# A minibinder against a mycobacterial CYTH domain

The binder covered a largely nonpolar surface of a CYTH domain-containing protein from Mycobacteriaceae, formed by several β-strands, the loops at their ends and an adjoining helix. Nothing was measured in the laboratory: all structures and outcomes described here were computed predictions.

Target sequence: MATEKPGTEVERKFLVEPRGLPTDVDRQAERKLVLKQGYLAVAADGSETRVRSTDDASFELTVKSAGDLVRGESTIPITREMFEALWPKSEGARIEKTRLRIPHGPHTIELDVYAGALDGLVVAEVEFTDEADAATFAVPEWFALDVTSDKAYKNKNLATKGRP

Starting binder, 88 residues: MRLRLRLTPDQVVEYDAPDSPPFASEGVTIEVYVDEEGNVVTIEVDPVGAVFEIADTEESREVIRTLLEVLQELFGAPVRLPEPRRRR

The two are predicted to dock like this:
């Protein structure tokens, strides 16, 4: 079945056993981000309100709408003090993780090492130009279960419901 | 404080919000609009320039309420519930 999907990106997502991580993974990473994200409201239609801290240095408030609104995702910067005032409201619905970007041949692995309530969870994500690219990806031996189609591993579900 | 959004003369959506903010509305206000069809809520923070558009569904009303409460806390600004008009 051929489809006309110009510019569509494809993503694959895999669990990673913590003991299986290469010992030099930090040195392989070209970029490292420490992320704290807290959900203030999440609705079944996909709408949400959340706050995020990046590297304990920049902070933002994001609102996502359901549907296909042109401006259906809006983000504004907030101060540290604002973030700290809002963060307690996210209790029970948080993501804390370190994201490493690791070059891997023609691709980039985004490796998320979770902390806090999700301690022990490690997830690798890879983006591809199309489904053919994704299908031929030589999965590293340290990647484990492919969870690409499992919505339980979306951040808002991990934050509100925990690990499956 | 309970905020009311008038979608049409006979249709009003209500939200709970904190009591009136202590800061006078000098320079910052939160304005809430609903389009004539009742499908989209637009929230503007003036003159900050922040604009949020959210599809108005039964499910999203908690998200909208939470957003309004957050904005009042962050900016200490009064919320204005103008008459229904077209989304900007």
């Amino acid at each position: 079945m051929a489809t006309e999907k110009p510019g569509t990106e494809v993503e694959r997502k895999f669990l990673v056993e913590p003991r299986g991580l290469p010992t030099d993974v930090d040195r392989q990473a070209e970029r490292k981000l420490v992320l704290k994200q807290g959900y203030l409201a999440v609705a079944a239609d996909g709408s949400e309100t959340r706050v995020r801290s990046t590297d304990d240095a920049s902070f933002e408030l994001t609102v996502k709408s359901a549907g296909d609104l042109v401006r259906g995702e809006s983000t504004i910067p907030i101060t540290r003090e604002m973030f700290e005032a809002l963060w307690p409201k996210s209790e029970g619905a948080r993501i804390e993780k370190t994201r490493l970007r690791i070059p891997h041949g023609p691709h980039t692995i985004e490796l998320d090492v979770y902390a806090g309530a999700l301690d022990g969870l490690v997830v690798a994500e890879v983006e591809f130009t199309d489904e053919a690219d994704a299908a031929t990806f030589a999965v590293p031996e340290w990647f484990a279960l492919d969870v690409t189609s499992d919505k339980a591993y979306k951040n808002k579900n991990l934050a509100t419901k925990g690990r499956p | 404080m309970r905020l009311r959004l008038r979608l049409t003369p006979d249709q009003v959506v209500e939200y709970d919000a904190p009591d009136s903010p202590p800061f006078a509305s000098e320079g910052v206000t939160i304005e809430v609009y609903v389009d004539e069809e009742g499908n989209v809520v637009t929230i503007e923070v003036d003159p900050v320039g922040a604009v949020f558009e959210i599809a108005d569904t039964e499910e999203s009303r908690e998200v909208i309420r939470t957003l309004l409460e957050v904005l009042q806390e962050l900016f200490g600004a009064p919320v204005r519930l103008p008459e229904p008009r077209r989304r900007r």

Binder strand 5 lay along the target's sheet, with backbone hydrogen bonds from V51 to target S74 and from A55 to target S65. Binder helix 1 crossed the surface from target D45 to target K89. Each variant was made from, and compared with, the best design so far, termed the baseline. Residues belong to the binder unless assigned to the target, which matters because both chains have a V63 and a V70.

## Strand 5 and the neighbouring helix

The F52L/V70I variant's predicted grip on the target was far looser than the starting design's. F52 had rested against target V63, S74 and I76, and binder V70 against target L61 and L86. The variant could not be placed reliably. Leucine may have underfilled the ring's space, or isoleucine may have crowded the helix contact.

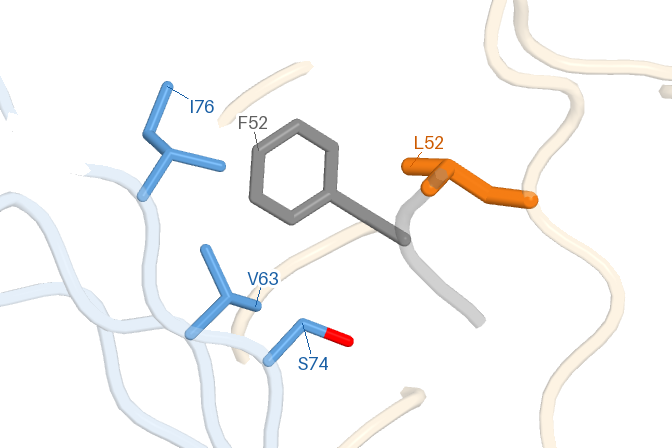
F52L overlaid on the baseline pose, with the old side chain in gray, the new one in orange, and target V63, S74 and I76 in blue. In every panel, a dashed line is a polar contact in that particular model; only those that persist from model to model count as bonds in the text.

The computed effect of G27A/S60T on binding was a large reduction, leaving the binding mode uncertain. G27 had occupied a loop without lasting target contact, while S60 had grazed target A43, D45 and S47. Alanine restricts a loop more than glycine does, and β-branched threonine can sit awkwardly in a helix, so either edit could have been responsible.

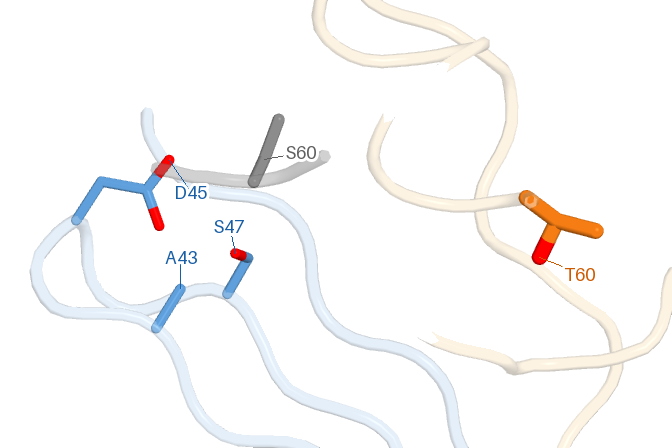
S60T overlaid on the baseline pose, beside target A43, D45 and S47.

Modelling suggested that A50W/S60Y/E73D greatly loosened binding. A50 had lain against target I76, and E73 had formed a salt bridge with target K89. No dependable complex emerged, perhaps because large aromatic rings did not fit where alanine and serine had been.

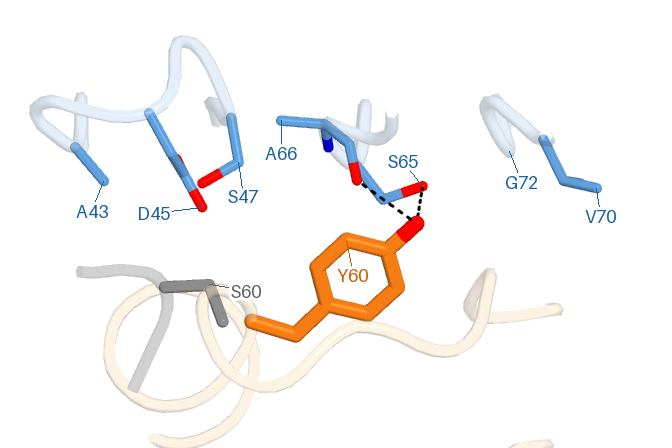
S60Y among target residues including A43, D45, S47 and S65.

Adding D10G/E26D/S60T was expected to make binding much weaker. Neither D10 nor E26 had engaged the target consistently, and the variant's position was unresolved. The recurrence of S60T cast suspicion on branching near target D45, although that edit was never tested alone.

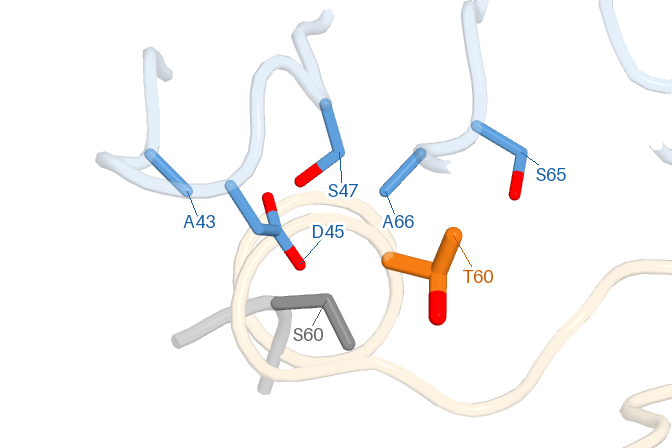
S60T superposed on the baseline pose, with target A43, D45, S47, S65 and A66.

The I54T/V63R variant's predicted affinity decreased sharply, and the starting design remained the baseline. I54 had contacted target V63 and S65, while binder V63 had nestled against target A41, A43, S47 and E48. The lack of a credible bound structure may have reflected the reduced nonpolar surface of threonine, or the difficulty of housing a long, charged arginine in a valine's space.

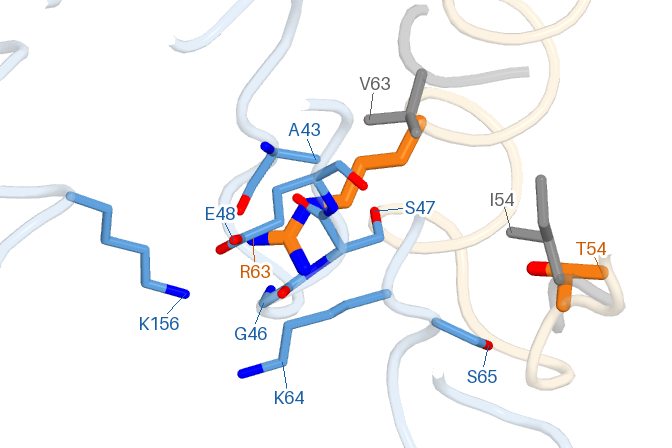
V63R and I54T overlaid on the baseline pose, near target A43, S47, E48, K64 and S65.

## The first strands and the margins of the interface

The complex formed with the binder bearing L3V/Q11L was predicted to be tighter, and this variant became the baseline. Position 3 in strand 1 and position 11 in strand 2 made no persistent target contact before or after, and binder V63 lost its contact with target A41. The contacts therefore did not explain the gain, though an indirect effect on the binder's fold was possible.

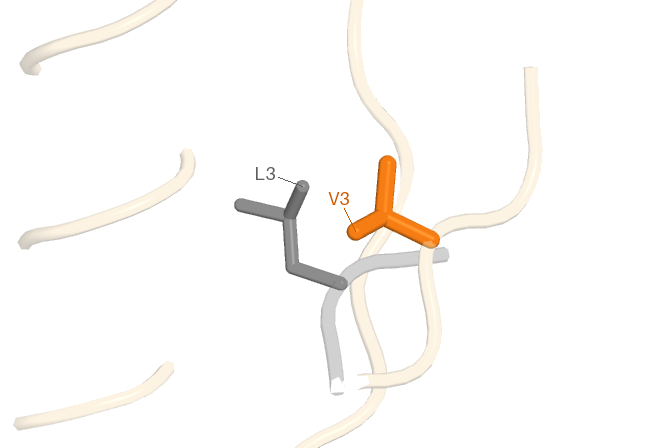
L3V with the old binder overlaid on the new pose and no target residue close enough to draw.

The E53D/S60R/L74N variant's modelled grip was far looser than that of the new baseline, with no well-defined placement. E53 and S60 had made only glancing contacts, whereas L74 had leaned on target M82 and L86. Polar asparagine probably suited that hydrophobic patch poorly, and arginine may also have been too large at position 60.

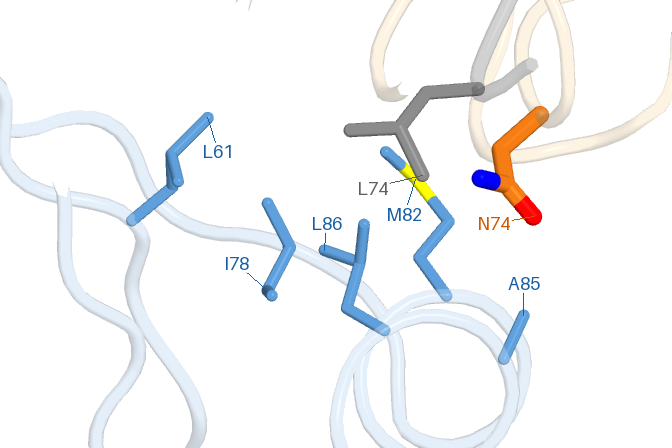
L74N facing target L61, I78, M82, A85 and L86.

The predicted effect of F23W/E53Y/E73D was a large reduction in binding. Loop residue F23 had covered target E81, M82 and A85, and tryptophan kept M82 and A85 but lost E81. Y53 settled against target R71, D73 retained the salt bridge to target K89, and S60 gained a backbone hydrogen bond to target D45. These modest changes did not account for so large a loss.

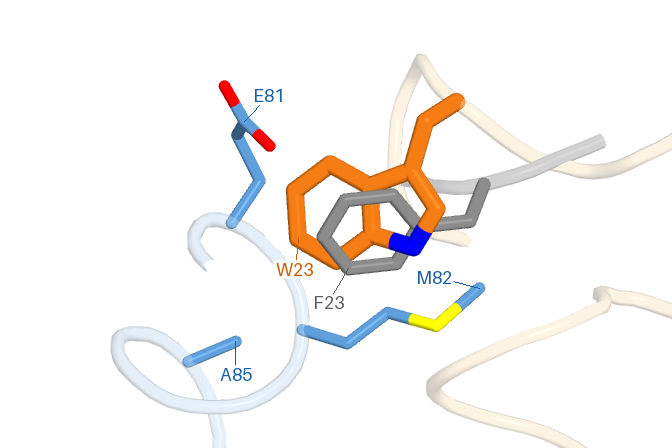
F23W against target E81, M82 and A85.

The model indicated that E37D/A50G loosened binding severely, and it offered no trustworthy arrangement of the chains. Loop residue E37 had lacked a stable target partner, and A50 had only brushed target I76. Because glycine favours β-structure poorly, the cost may have come from a less ordered strand 5 more than from the missing methyl contact.

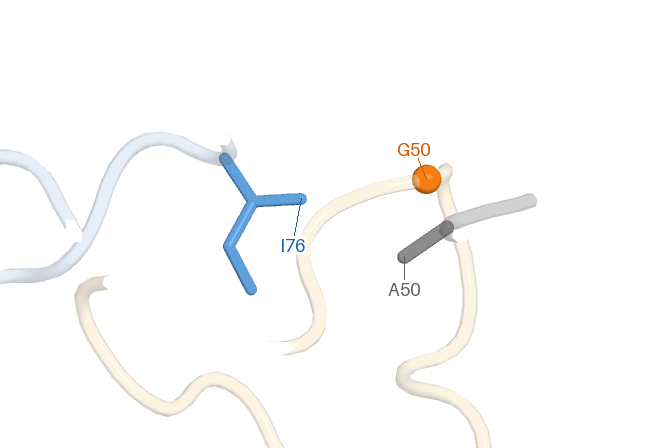
A50G overlaid on the baseline pose, next to target I76.

## The nonpolar centre

Adding F52I/E53I/L67Y was expected to weaken binding greatly. F52 and L67 had converged on target V63 from strand and helix, with E53 at the periphery. The new contacts could not be determined. Removing the ring at position 52 while introducing a larger, hydroxyl-bearing side chain at 67 plausibly spoiled this close hydrophobic fit.

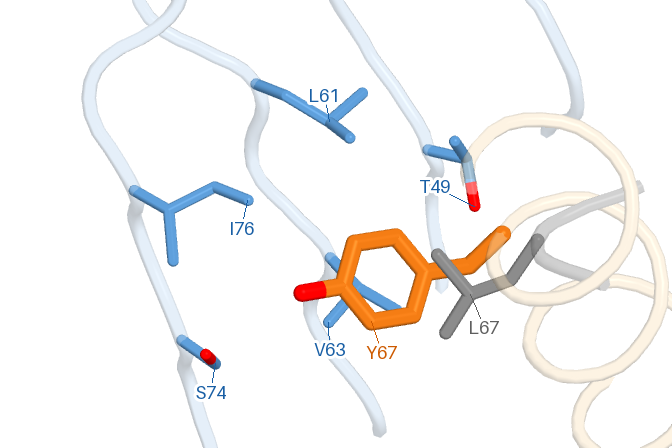
L67Y with target T49, L61, V63, S74 and I76.

The A50G/P82V variant's computed affinity fell steeply, again without a settled binding mode. P82 had sat in a loop making no sustained target contact. A second loss involving A50G strengthened the case against glycine beside target I76, although removing the proline might also have disturbed the binder.

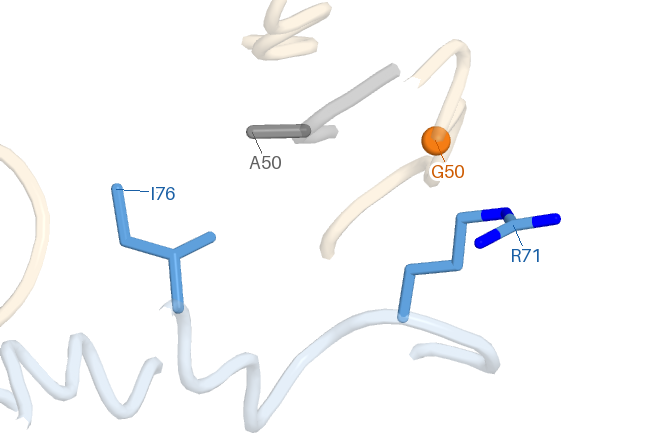
A50G superposed on the baseline pose, near target R71 and I76.

The complex with the binder bearing F23Y/T57L/L71T was predicted to be much looser, and its geometry was uncertain. Tyrosine added a hydroxyl where F23 had met the target helix, leucine could not reproduce a side-chain hydrogen bond from T57 to target D45, and threonine replaced a leucine that had skimmed target L61. Any of these shifts in polarity could have contributed.

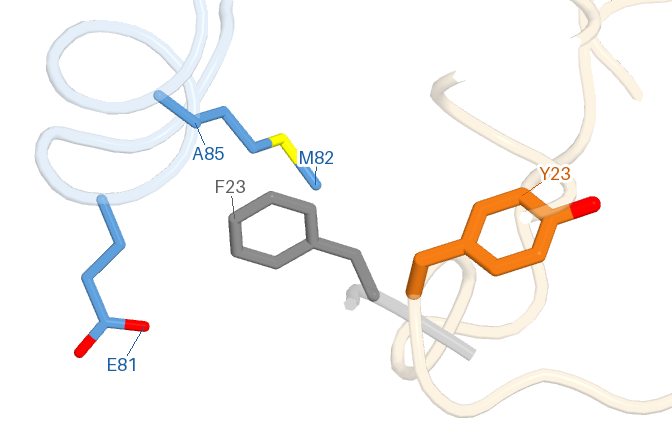
F23Y overlaid on the baseline pose, beside target E81, M82 and A85.

The A50M/L67F/L74F variant's predicted grip was far looser, so the L3V/Q11L design stayed as the baseline. Each edit enlarged a nonpolar side chain: position 50 had faced target I76, position 67 target V63, and position 74 target M82 and L86. No convincing complex resulted, suggesting that hydrophobic character was insufficient without a matching shape.

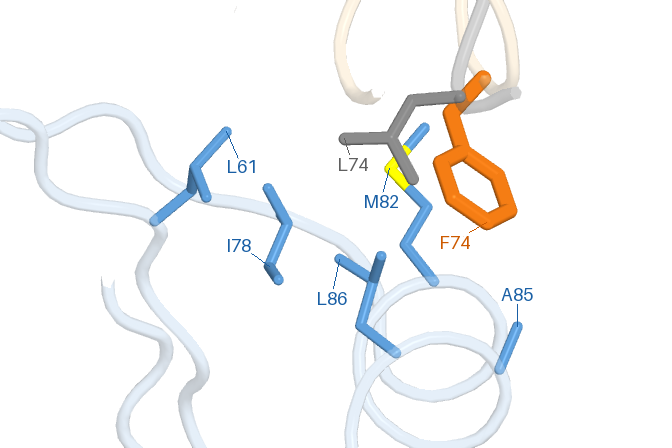
L74F among target L61, I78, M82, A85 and L86.

## The target's loops and the length of helix 1

The computed effect of V12T/N39R/D56L on binding was an improvement, and these edits were carried into the baseline. N39 had made no regular target contact, but R39 reached from its loop to target L69, presumably using the aliphatic part of its long side chain. T66 also gained a contact with target T49. Positions 12 and 56 remained without steady contacts, yet indirect contributions from them could not be excluded.

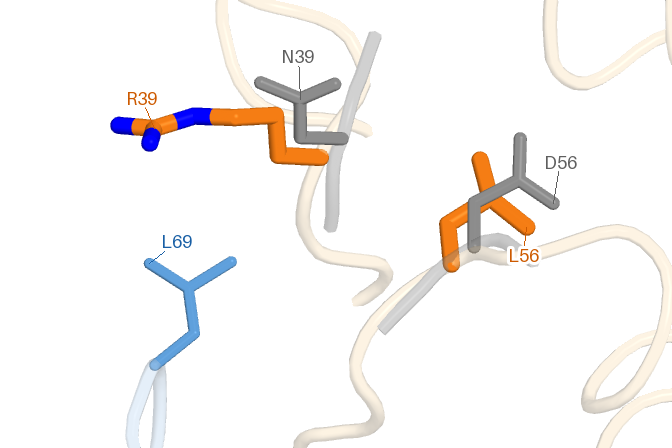
N39R and D56L, shown with target L69.

The modelled complex suggested that R39E/A55V/E73L left binding about the same, and the edits were not retained. E39 gave up target L69, while V55 picked it up and preserved the backbone hydrogen bond to target S65. L73 lost the salt bridge, only grazing target L86 and K89. Elsewhere, V40 and E53 lost target V70, E53 gained target R71, and I54 gained target S65. Either the gains offset the losses or the lost contacts had mattered little.

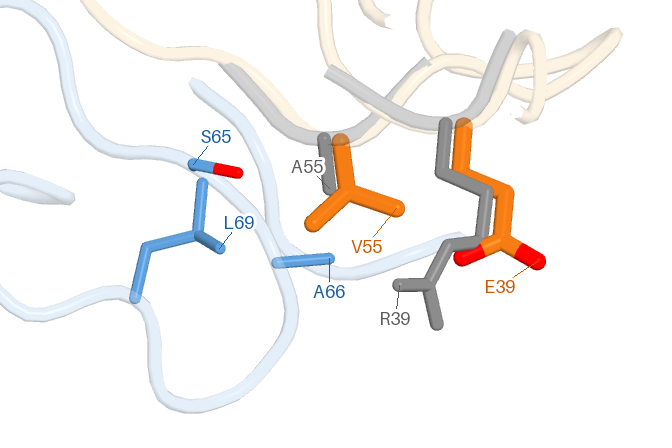
A55V and R39E near target S65, A66 and L69.

Adding I54L/T57N was expected to make little difference to binding, and the baseline stood. L54 kept target V63 and added target S65, whereas N57 traded the hydrogen bond to target D45 for a faint contact. A50 lost target I76, and A55 lost its backbone bond to target S65. In possible compensation, binder V63 gained target V42, and E59 no longer lay close to the like charge of target D45.

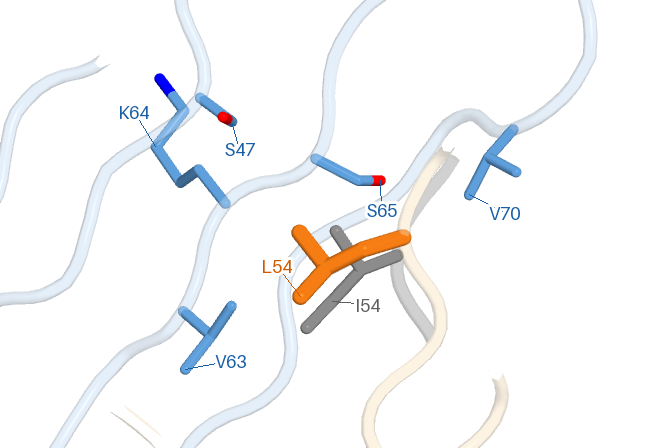
I54L with target S47, V63, K64, S65 and V70.

The R39Y/T66V/L74E variant's predicted affinity decreased greatly, and its contacts could not be assigned. R39 had touched target L69, and T66 had lain against target L40, A41 and T49. Glutamate at position 74 was a plausible cause, since burying a carboxylate against target M82 and L86 would be costly and target E81 was nearby, but the accompanying edits prevented a firm attribution.

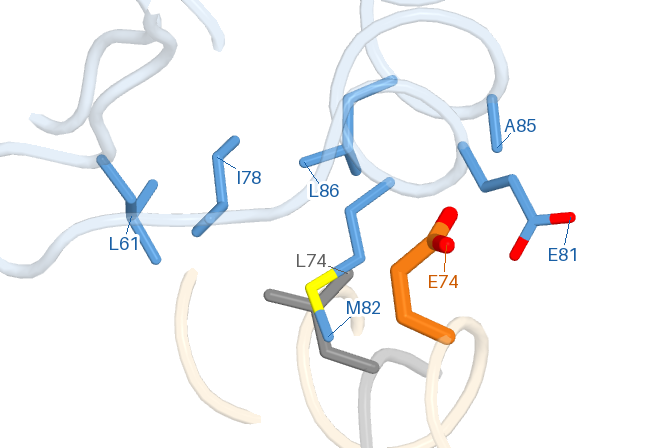
L74E facing target L61, I78, E81, M82, A85 and L86.

The complex with the binder bearing E59W/V63E/T66S was predicted to be far looser, with no reliable orientation. E59 had contacted target A44 and D45, and binder V63 target S47 and E48. A glutamate at 63 may have been repelled by this acidic neighbourhood, while tryptophan added bulk at 59 and serine removed a methyl group at 66.

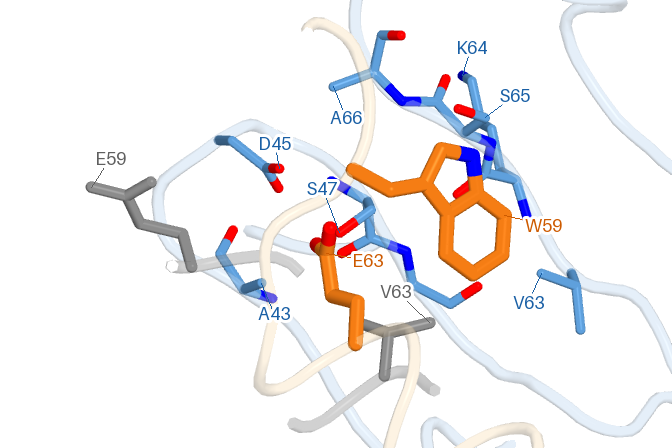
V63E and E59W overlaid on the baseline pose, near target residues including A43, D45, S47 and E48.

## The interface as a whole

The best design carried L3V/Q11L/V12T/N39R/D56L. It was predicted to bind far better than the starting design, and its interface was modelled with confidence. Every original contact residue was retained, and among the edited positions only R39 steadily touched the target.

Final binder: MRVRLRLTPDLTVEYDAPDSPPFASEGVTIEVYVDEEGRVVTIEVDPVGAVFEIALTEESREVIRTLLEVLQELFGAPVRLPEPRRRR

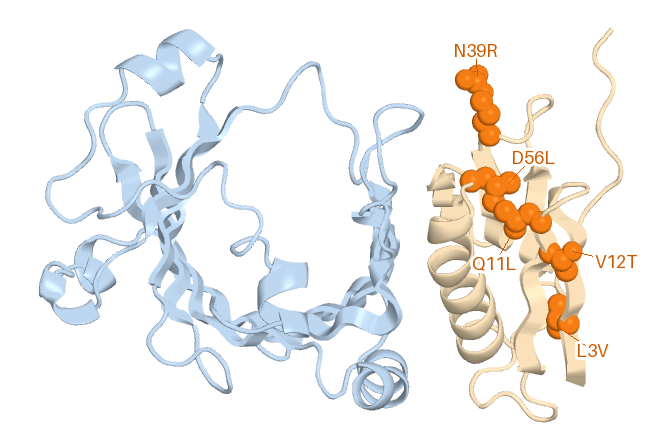
The final complex, with the target in pale blue, the binder in pale orange and the side chains that differ from the start as orange spheres.

Because edits always came in groups, preferences at single positions remained inferences. The predictions favoured a strand hydrogen-bonded through V51 to target S74, with alanine at 50 beside target I76, phenylalanine at 52 over target V63, S74 and I76, and isoleucine or leucine at 54. Along the helix, they favoured compact, uncharged residues at 63 and 66, and aliphatic L67, V70 and L74 against the patch formed by target L61, V63, M82 and L86. F23 covered the target helix, while V40, with either R39 or V55, supplied nonpolar surface to target L69.

Polar contacts at the rim appeared more negotiable, since the T57 hydrogen bond and the E73 salt bridge were each lost in a variant of similar predicted affinity. The predictions argued against charge at 63, polar or charged residues at 74, glycine or bulky residues at 50, anything larger than serine at 60, loss of the ring at 52, and aromatic replacements at 67 or 74. Overall, they favoured preserving the size and shape of the nonpolar centre and seeking gains in the surrounding loops and supporting strands.